Reading a nanobody interface: replacements tried against a DUF222 domain protein

The target is a DUF222 domain-containing protein from Actinomycetes, and the binder is a nanobody of 123 residues. Structures and effects on binding alike are computed here, not measured: every comparison rests on a modelled interface, and no experiment stands behind it. Residues are numbered sequentially along each chain, so the nanobody numbers follow no antibody scheme.

Target sequence: MTEAIDLALADKTQETPAIEALVGVALTGTDRAFIERCCLKAGSSTSSGAKLLGIAGLCLGHTARRFGRLSPEAIRLARSLAARARLDPSDVSTNAIDGHDDITWILRRARAKWRRGRR
Starting nanobody: QVQLVESGGGLAQAGGSLRLSCAASGRDVTFFAAAWFRQPPGKEREFVAAGIFSSGNTYYADSVKGRFTISRDNAKNTVYLQMNSLKPEDTAVYYCAAFLFERDSEFRLKAYWGQGTQVTVSS

A model of the two together, with the target as the first chain:
Amino acid sequence: MTEAIDLALADKTQETPAIEALVGVALTGTDRAFIERCCLKAGSSTSSGAKLLGIAGLCLGHTARRFGRLSPEAIRLARSLAARARLDPSDVSTNAIDGHDDITWILRRARAKWRRGRR
Amino acid sequence: QVQLVESGGGLAQAGGSLRLSCAASGRDVTFFAAAWFRQPPGKEREFVAAGIFSSGNTYYADSVKGRFTISRDNAKNTVYLQMNSLKPEDTAVYYCAAFLFERDSEFRLKAYWGQGTQVTVSS
């Protein structure tokens, strides 16, 4: 899975296989931390194209929906990618905005559930 | 409005078969990737099967390998889970999740979940 991301970082013609690999990890992975590492790798690289950066953010949103939580590092990356996408969609595709919206909704819902559960 | 609608659940006997369907509603959407998850009674949701349809790659949980097959029918815009040699431990609510392409002119994916379909396997 991570090999396709490495190829895309070295060769931009490999962006589609990298997107497919990252989506596959987000759908199939049983280990949230591993999924997050793959998304962080793709989403933190200056060699990643706008589509791959956007999909990294989207996949973090899906991960939040699956597991109900994300690490602080993953949340910060998703927020940054969404901000870049809002500023310039040719820098980071707008998929990152959708991903960050999912994260915000999931974390807000989880907080509300905990407050009710403490009553 | 884009929705995923699961169907095909129900009662089966051990050793039997069922086919689950996950249909995407909407003219301007196609499956990029899809997965099936299941939630057994009293347990956490777990991965069952996935397909990345542009590459043709498929993935299965060890517990279902050789018994379950994920596939897609492009004409019907539907993903299937063929479930053979069913066991009582396959009893769960099954959920479809998918990344769908929306709009041809932009590379936009969106993530969707279905509402689930019950599968019950009696011994």

The nanobody sits across target helices. From its first two loops (CDR1 and CDR2), Phe32, Ala35 and Ile52 pack around the target's Glu20, Val23, Gly24 and Leu27, while Ser54 hydrogen-bonds to Glu20. The long third loop, CDR3, supplies Phe99, which lies against the target's Val23, Leu27, Leu58, Cys59 and His62. It also supplies Phe107 and Leu109 near Ile55, and Arg108, which pairs with Asp98. Framework residue Trp113 covers His62, Arg65 and Arg66. This is the first working design, and each variant below changes the working design of its moment.

What happens when two edges change together, tyrosine 59 to leucine in CDR2 and alanine 111 to glutamine in CDR3? The variant ranks about level with the working design, which stays as it was. Leu59 keeps Tyr59's packing on the target's Thr28. Ala111 only grazes His62 and Arg65, whereas Gln111 packs on His62 and hydrogen-bonds to it. That polar contact appears to add little, or to be offset by the change at 59.

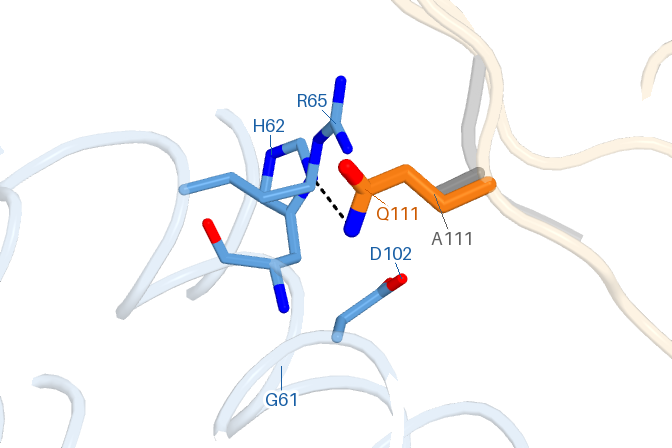
Alanine 111 to glutamine, with the old side chain gray, the new one orange and the target's Gly61, His62, Arg65 and Asp102 blue. Here and below, any dashes link polar atoms that lie close in one sampled model; the text goes by what most predictions agree on, which may be fewer bonds.

Can position 59 carry a charge while CDR3 takes a larger ring, with tyrosine 59 to glutamate and leucine 109 to phenylalanine? This pair ranks worse and is set aside. Glu59 still packs on the target's Thr28, and Phe109 keeps both the packing on Ile55 and the backbone hydrogen bond to Asn95. Lys110 gains packing on Asp98, but neighboring Phe107 loses its contact with Ile55. Perhaps the bulkier Phe109 crowds Phe107, though the pair cannot show which replacement matters.

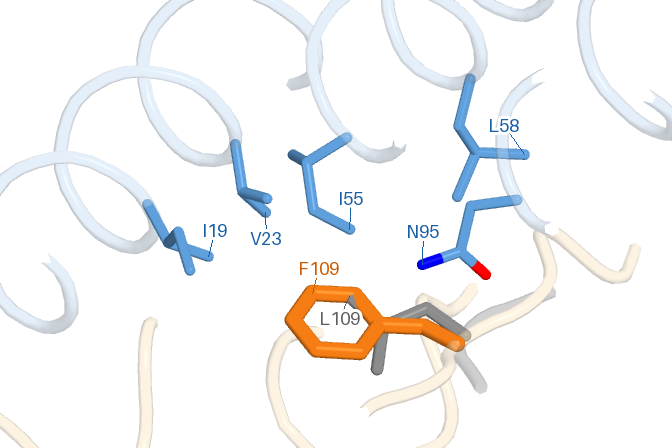
Leucine 109 to phenylalanine, beside the target's Ile19, Val23, Ile55, Leu58 and Asn95.

How much depends on the big CDR3 ring, if phenylalanine 99 becomes alanine? The variant is predicted to bind far worse, and the working design is kept. Phe99 touches five target residues: Val23, Leu27, Leu58, Cys59 and His62. With Ala99 the modelling finds no dependable placement, so there are no new contacts to compare. The likely reason is size, since alanine is too small to fill the space that the ring occupies.

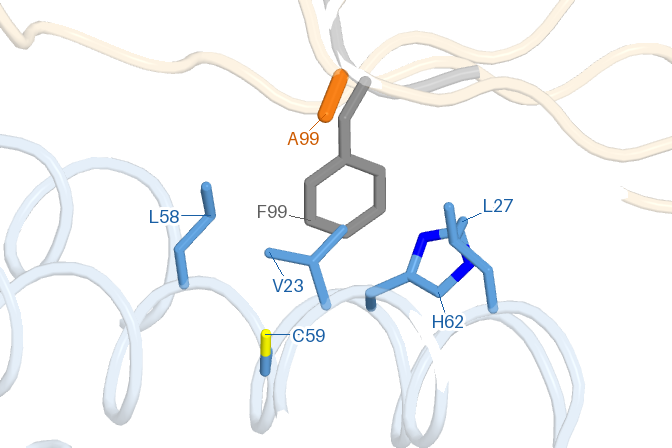
Phenylalanine 99 to alanine, with the target's Val23, Leu27, Leu58, Cys59 and His62.

Would more greasy surface help in CDR1, with alanine 33 to leucine? It ranks far worse, and the replacement is dropped. Ala33 lies close to the target's Val23 and Leu27 and makes only slight contact with them. Leu33 leaves the model without a trustworthy pose. Leucine suits an oily neighborhood chemically, so the inference is that space is the problem.

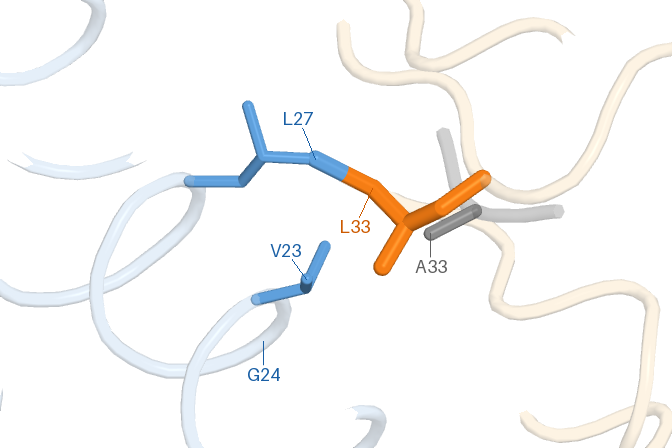
Alanine 33 to leucine, near the target's Val23, Gly24 and Leu27.

What do two conservative changes do together, serine 54 to threonine in CDR2 and lysine 110 to arginine in CDR3? The variant ranks better, and both replacements enter the working design. Thr54 keeps Ser54's hydrogen bond to the target's Glu20. Lys110 merely brushes Asp98, while Arg110 forms a salt bridge with it. That new pairing of opposite charges is a plausible source of the gain, but threonine's share is not isolated.

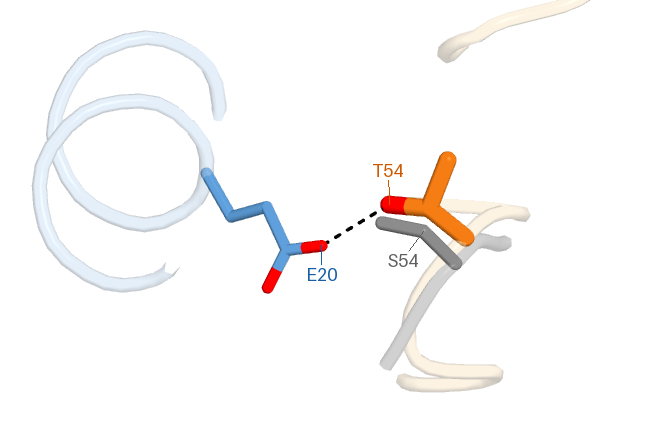
Serine 54 to threonine, facing the target's Glu20.

Can the greasy contacts be trimmed at two places, isoleucine 52 to aspartate in CDR2 and phenylalanine 107 to leucine in CDR3? This variant is predicted to bind far worse and goes no further. Ile52 packs on the target's Glu20 and Gly24, and Phe107 on Ile19, Lys51 and Ile55; neither replacement keeps a steady contact. Arg108 gains packing on Thr94 and Trp113 a hydrogen bond to His62, without rescuing the ranking. An acid at 52 probably suits the neighborhood of Glu20 poorly, though the loss at 107 may weigh as much.

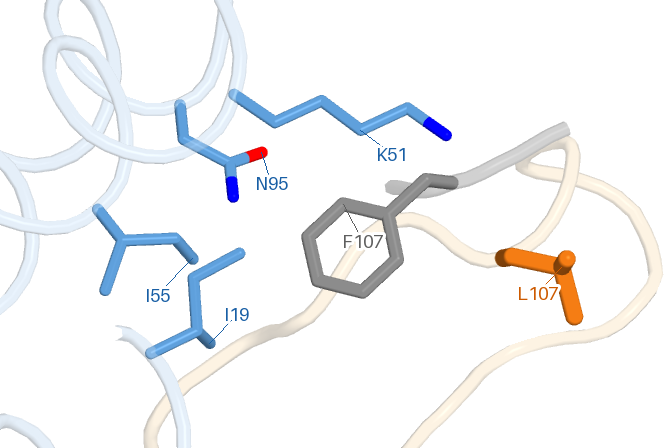
Phenylalanine 107 to leucine, with the target's Ile19, Lys51, Ile55 and Asn95.

What does a negative charge do in CDR3, with alanine 111 to aspartate alone? The variant ranks better, and Asp111 joins the working design. Ala111 scarcely meets the target's Leu58. Asp111 packs on His62, hydrogen-bonds to it and forms a salt bridge with Arg65. It also lies near Asp102, a like charge, and Phe99 loses its packing on Cys59. Because this replacement stands alone, the gain is its own, and the attraction to Arg65 probably outweighs the repulsion.

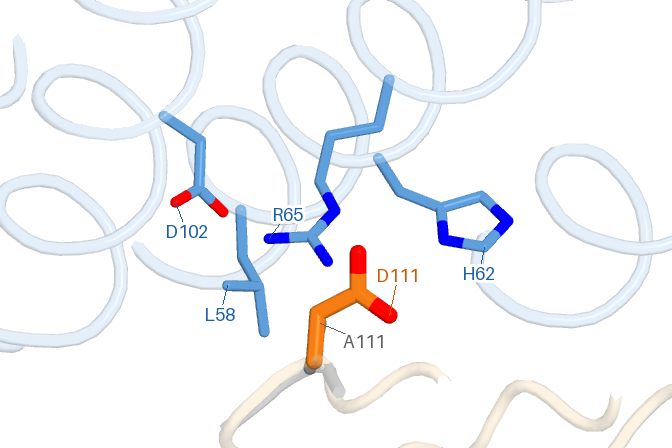
Alanine 111 to aspartate, among the target's Leu58, His62, Arg65 and Asp102.

Does it matter which positive residue faces Asp98, if arginine 108 becomes lysine while aspartate 28 in CDR1 becomes asparagine? The result is about even, and the working design is unchanged. Position 28 has no steady target contact before or after. Lys108 retains the salt bridge with the target's Asp98 and adds hydrogen bonds to Thr94, including one to its backbone. Phe107 also gains a backbone hydrogen bond to Asn95. Both side chains carry the positive charge, which may be what counts most here.

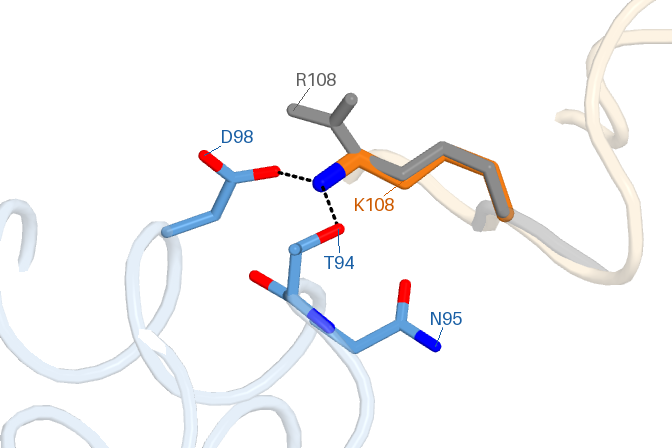
Arginine 108 to lysine, with the target's Thr94, Asn95 and Asp98.

Is the aromatic ring in CDR1 needed, or will phenylalanine 32 to leucine do? Leucine ranks worse, so Phe32 stays. Phe32 packs on the target's Glu20 and Val23, while Leu32 reaches only Val23. Nearby, Ile52 loses its packing on both of those residues, although Phe99 regains Cys59. The smaller side chain likely covers this patch less well.

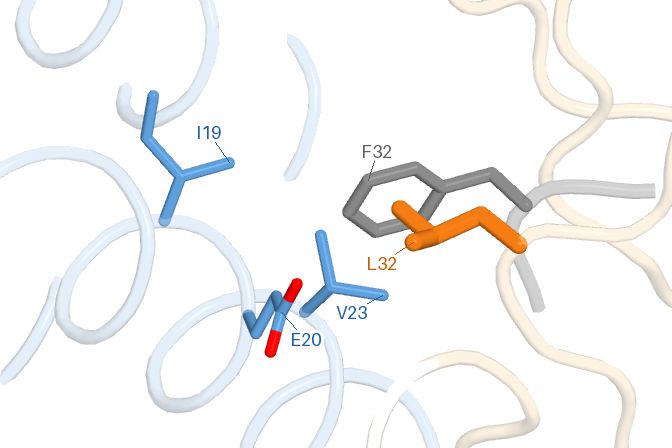
Phenylalanine 32 to leucine, by the target's Ile19, Glu20 and Val23.

What if both rings change at once, phenylalanine 32 to tyrosine and phenylalanine 99 to leucine? The pair ranks better, and both become part of the working design. Tyr32 packs on the target's Val23 but no longer on Glu20. Leu99 keeps Val23 and gives up Leu27, Leu58 and His62. Elsewhere, Ala50 gains packing on Leu27, Arg110 packs on Asp98 and Phe107 gains a backbone hydrogen bond to Asn95, while Ile52 loses Gly24. These mixed contacts don't clearly explain the improvement, and neither replacement can claim it alone.

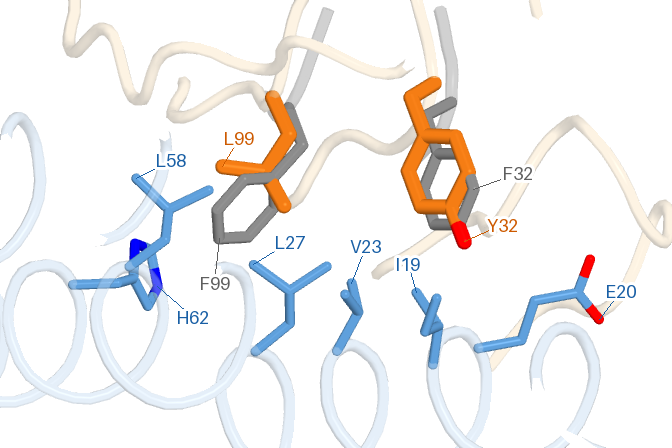
Phenylalanine 99 to leucine and phenylalanine 32 to tyrosine, with the target's Ile19, Glu20, Val23, Leu27, Leu58 and His62.

Can CDR3 take a polar side chain near Ile55, with leucine 109 to asparagine alongside tyrosine 59 to leucine? The variant ranks far worse and is not kept. Leu109 packs on the target's Ile55 and makes a backbone hydrogen bond to Asn95; Tyr59 packs on Thr28. No reliable pose emerges for the pair, so the new contacts are unknown. Asparagine's polarity is a poor match for Ile55 and a reasonable suspect, but the pair leaves this unproven.

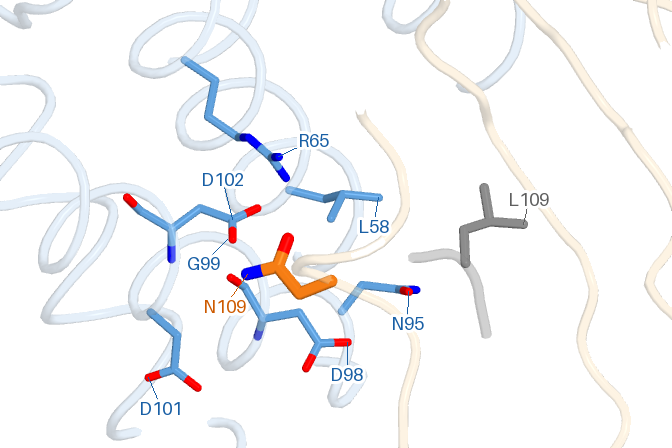
Leucine 109 to asparagine, laid onto the earlier design's pose, with the target's Leu58, Arg65, Asn95, Asp98, Gly99, Asp101 and Asp102.

What follows from two phenylalanines, tyrosine 32 to phenylalanine and leucine 109 to phenylalanine? This combination is predicted to bind far worse, and the working design stands. Phe32 recovers packing on the target's Glu20 as well as Val23, and Phe109 keeps Leu109's contacts with Ile55 and Asn95. Yet Phe107 loses Ile19 and Ile55, and Arg110 loses Asp98. As in the earlier pair containing Phe109, its extra bulk may disturb Phe107, but the change at 32 clouds the case.

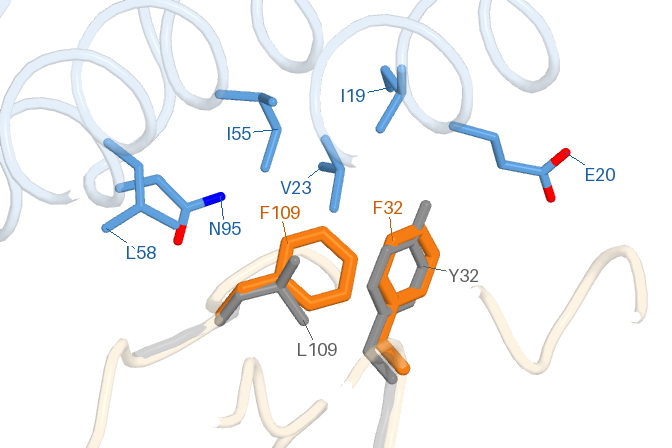
Leucine 109 to phenylalanine and tyrosine 32 to phenylalanine, with the target's Ile19, Glu20, Val23, Ile55, Leu58 and Asn95.

Is there room for a slightly larger side chain in CDR2, with alanine 50 to valine? The variant ranks far worse, and Ala50 remains. Ala50 packs directly on the target's Leu27. Valine is also greasy, but the model no longer settles on a credible placement. This again suggests a tight fit, in which even modest extra bulk is costly.

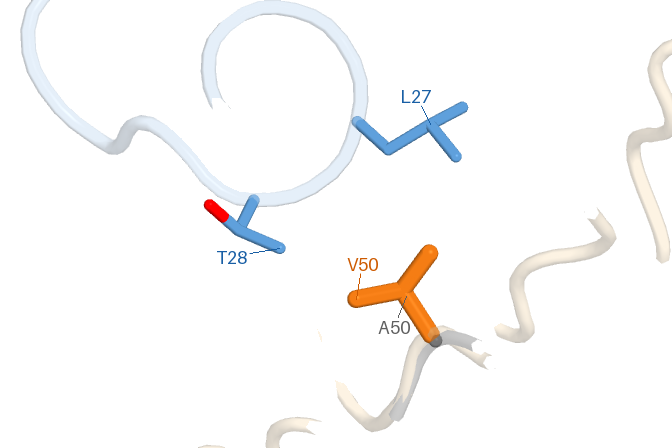
Alanine 50 to valine, laid onto the earlier design's pose, near the target's Leu27 and Thr28.

Would a ring at position 99 do well in the present setting, with leucine 99 to tyrosine and serine 55 to valine? The pair ranks far worse and is discarded. Tyr99 touches the target's Val23, Leu27, Leu58 and His62, against Val23 alone for Leu99. Val55, like Ser55, only skims Glu20, and Ile52 gains Gly24. In exchange, Phe47 and Ala50 lose Leu27, and Asp111 loses a backbone hydrogen bond to Arg65. The larger Tyr99 may push its neighbors aside, though Val55 could contribute.

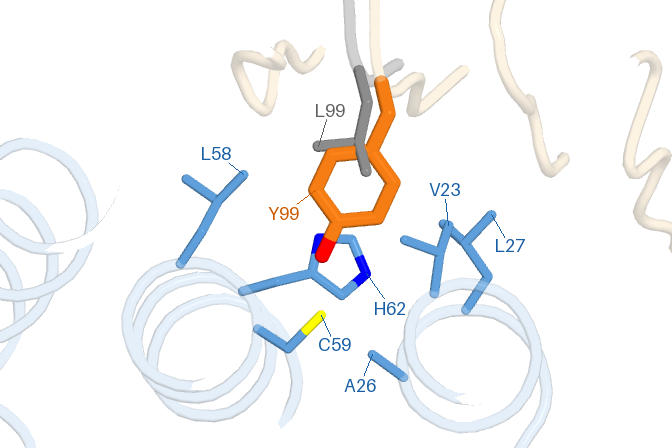
Leucine 99 to tyrosine, with the target's Val23, Ala26, Leu27, Leu58, Cys59 and His62.

Can a ring in CDR2 stand in for one in CDR1, with serine 55 to phenylalanine and tyrosine 32 to threonine? This swap is predicted to bind far worse, and neither replacement is adopted. Tyr32 packs on the target's Val23, and Ser55 lies loosely by Glu20. The variant has no pose firm enough to read contacts from. Threonine is small and lacks a ring to cover Val23, which may be part of the trouble, but the large Phe55 is equally open to blame.

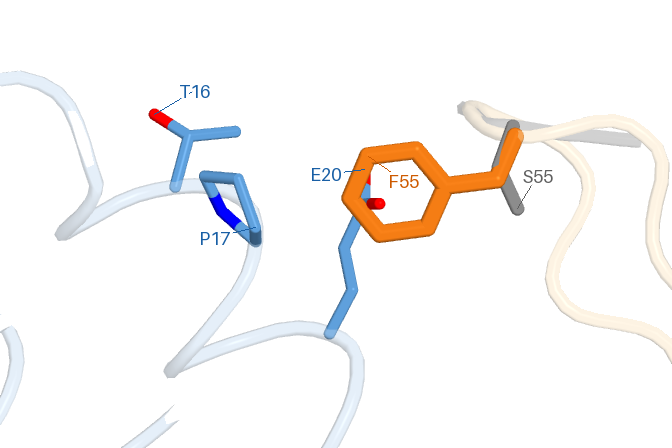
Serine 55 to phenylalanine, laid onto the earlier design's pose, near the target's Thr16, Pro17 and Glu20.

How does a longer, flexible greasy side chain fare, with leucine 109 to methionine? It ranks about the same, so Leu109 is retained. Met109 keeps the packing on the target's Ile55 and the backbone hydrogen bond to Asn95, and adds packing on Leu58. Both side chains are greasy and similar in size, which fits the near-equal result.

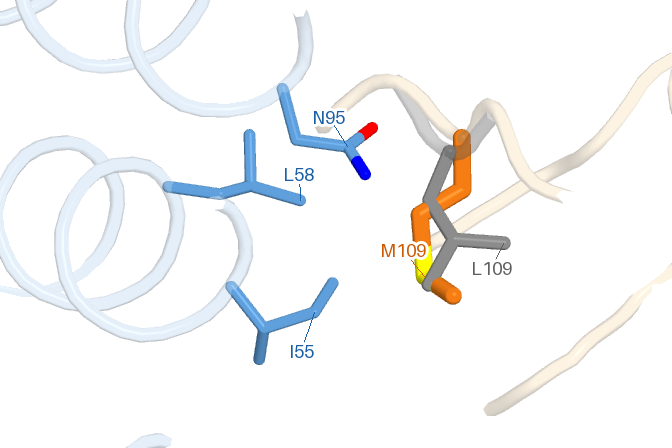
Leucine 109 to methionine, beside the target's Ile55, Leu58 and Asn95.

What if two small residues grow, alanine 33 to isoleucine in CDR1 and alanine 97 to asparagine in CDR3? The variant ranks far worse, leaving the working design intact. Ala33 sits lightly against the target's Val23 and Leu27, and Ala97 against His62. With both enlarged, no placement can be trusted. Lack of space is again the simplest inference, but the pair does not separate the two positions.

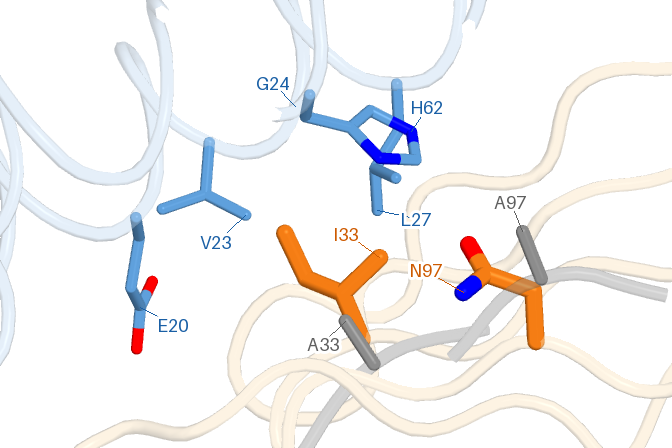
Alanine 33 to isoleucine and alanine 97 to asparagine, with the target's Glu20, Val23, Gly24, Leu27 and His62.

The working design at this point is the overall best, and it ranks far better than the starting nanobody. It carries five replacements: phenylalanine 32 to tyrosine, serine 54 to threonine, phenylalanine 99 to leucine, lysine 110 to arginine and alanine 111 to aspartate.

Final nanobody: QVQLVESGGGLAQAGGSLRLSCAASGRDVTFYAAAWFRQPPGKEREFVAAGIFTSGNTYYADSVKGRFTISRDNAKNTVYLQMNSLKPEDTAVYYCAALLFERDSEFRLRDYWGQGTQVTVSS

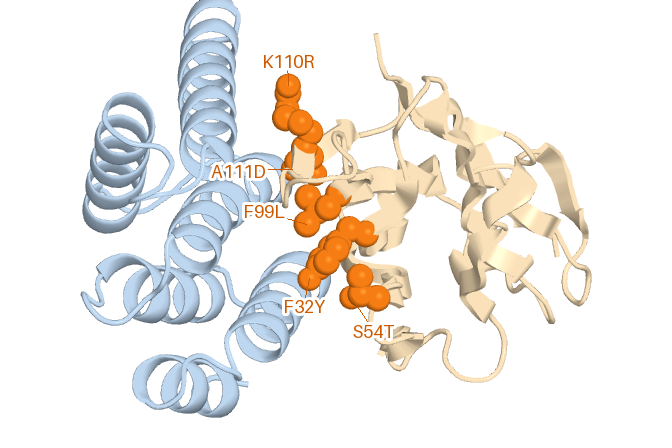
The whole final complex, with the target pale blue, the binder pale orange and the side chains that differ from the start shown as orange spheres.

What, then, does this target want from a binder? The predictions favor a closely fitted greasy center with charges placed around it. Near the target's Val23 and Leu27, they favor small alanines at 33 and 50; leucine at 33 and valine at 50 each fail on their own. Position 32 favors an aromatic ring over leucine, and tyrosine does well there alongside Leu99. Position 99 needs more than alanine, and leucine serves in the final setting, where tyrosine arrives with a poor result in a pair.

Around the target's Ile55, position 109 favors leucine or methionine. Phenylalanine and asparagine there appear only in losing pairs, so the warning against them is provisional, as is the case for keeping Ile52 and Phe107.

At the rim, charge should answer charge. Asp111 facing the target's Arg65 is the clearest single gain, while a positive residue at 108, arginine or lysine, suits Asp98. Arg110 also meets Asp98, and Thr54 keeps a hydrogen bond to Glu20, but those two arrive together and share the credit. The things to avoid are extra bulk where the fit is tight and, more tentatively, polar or acidic side chains against the greasy center.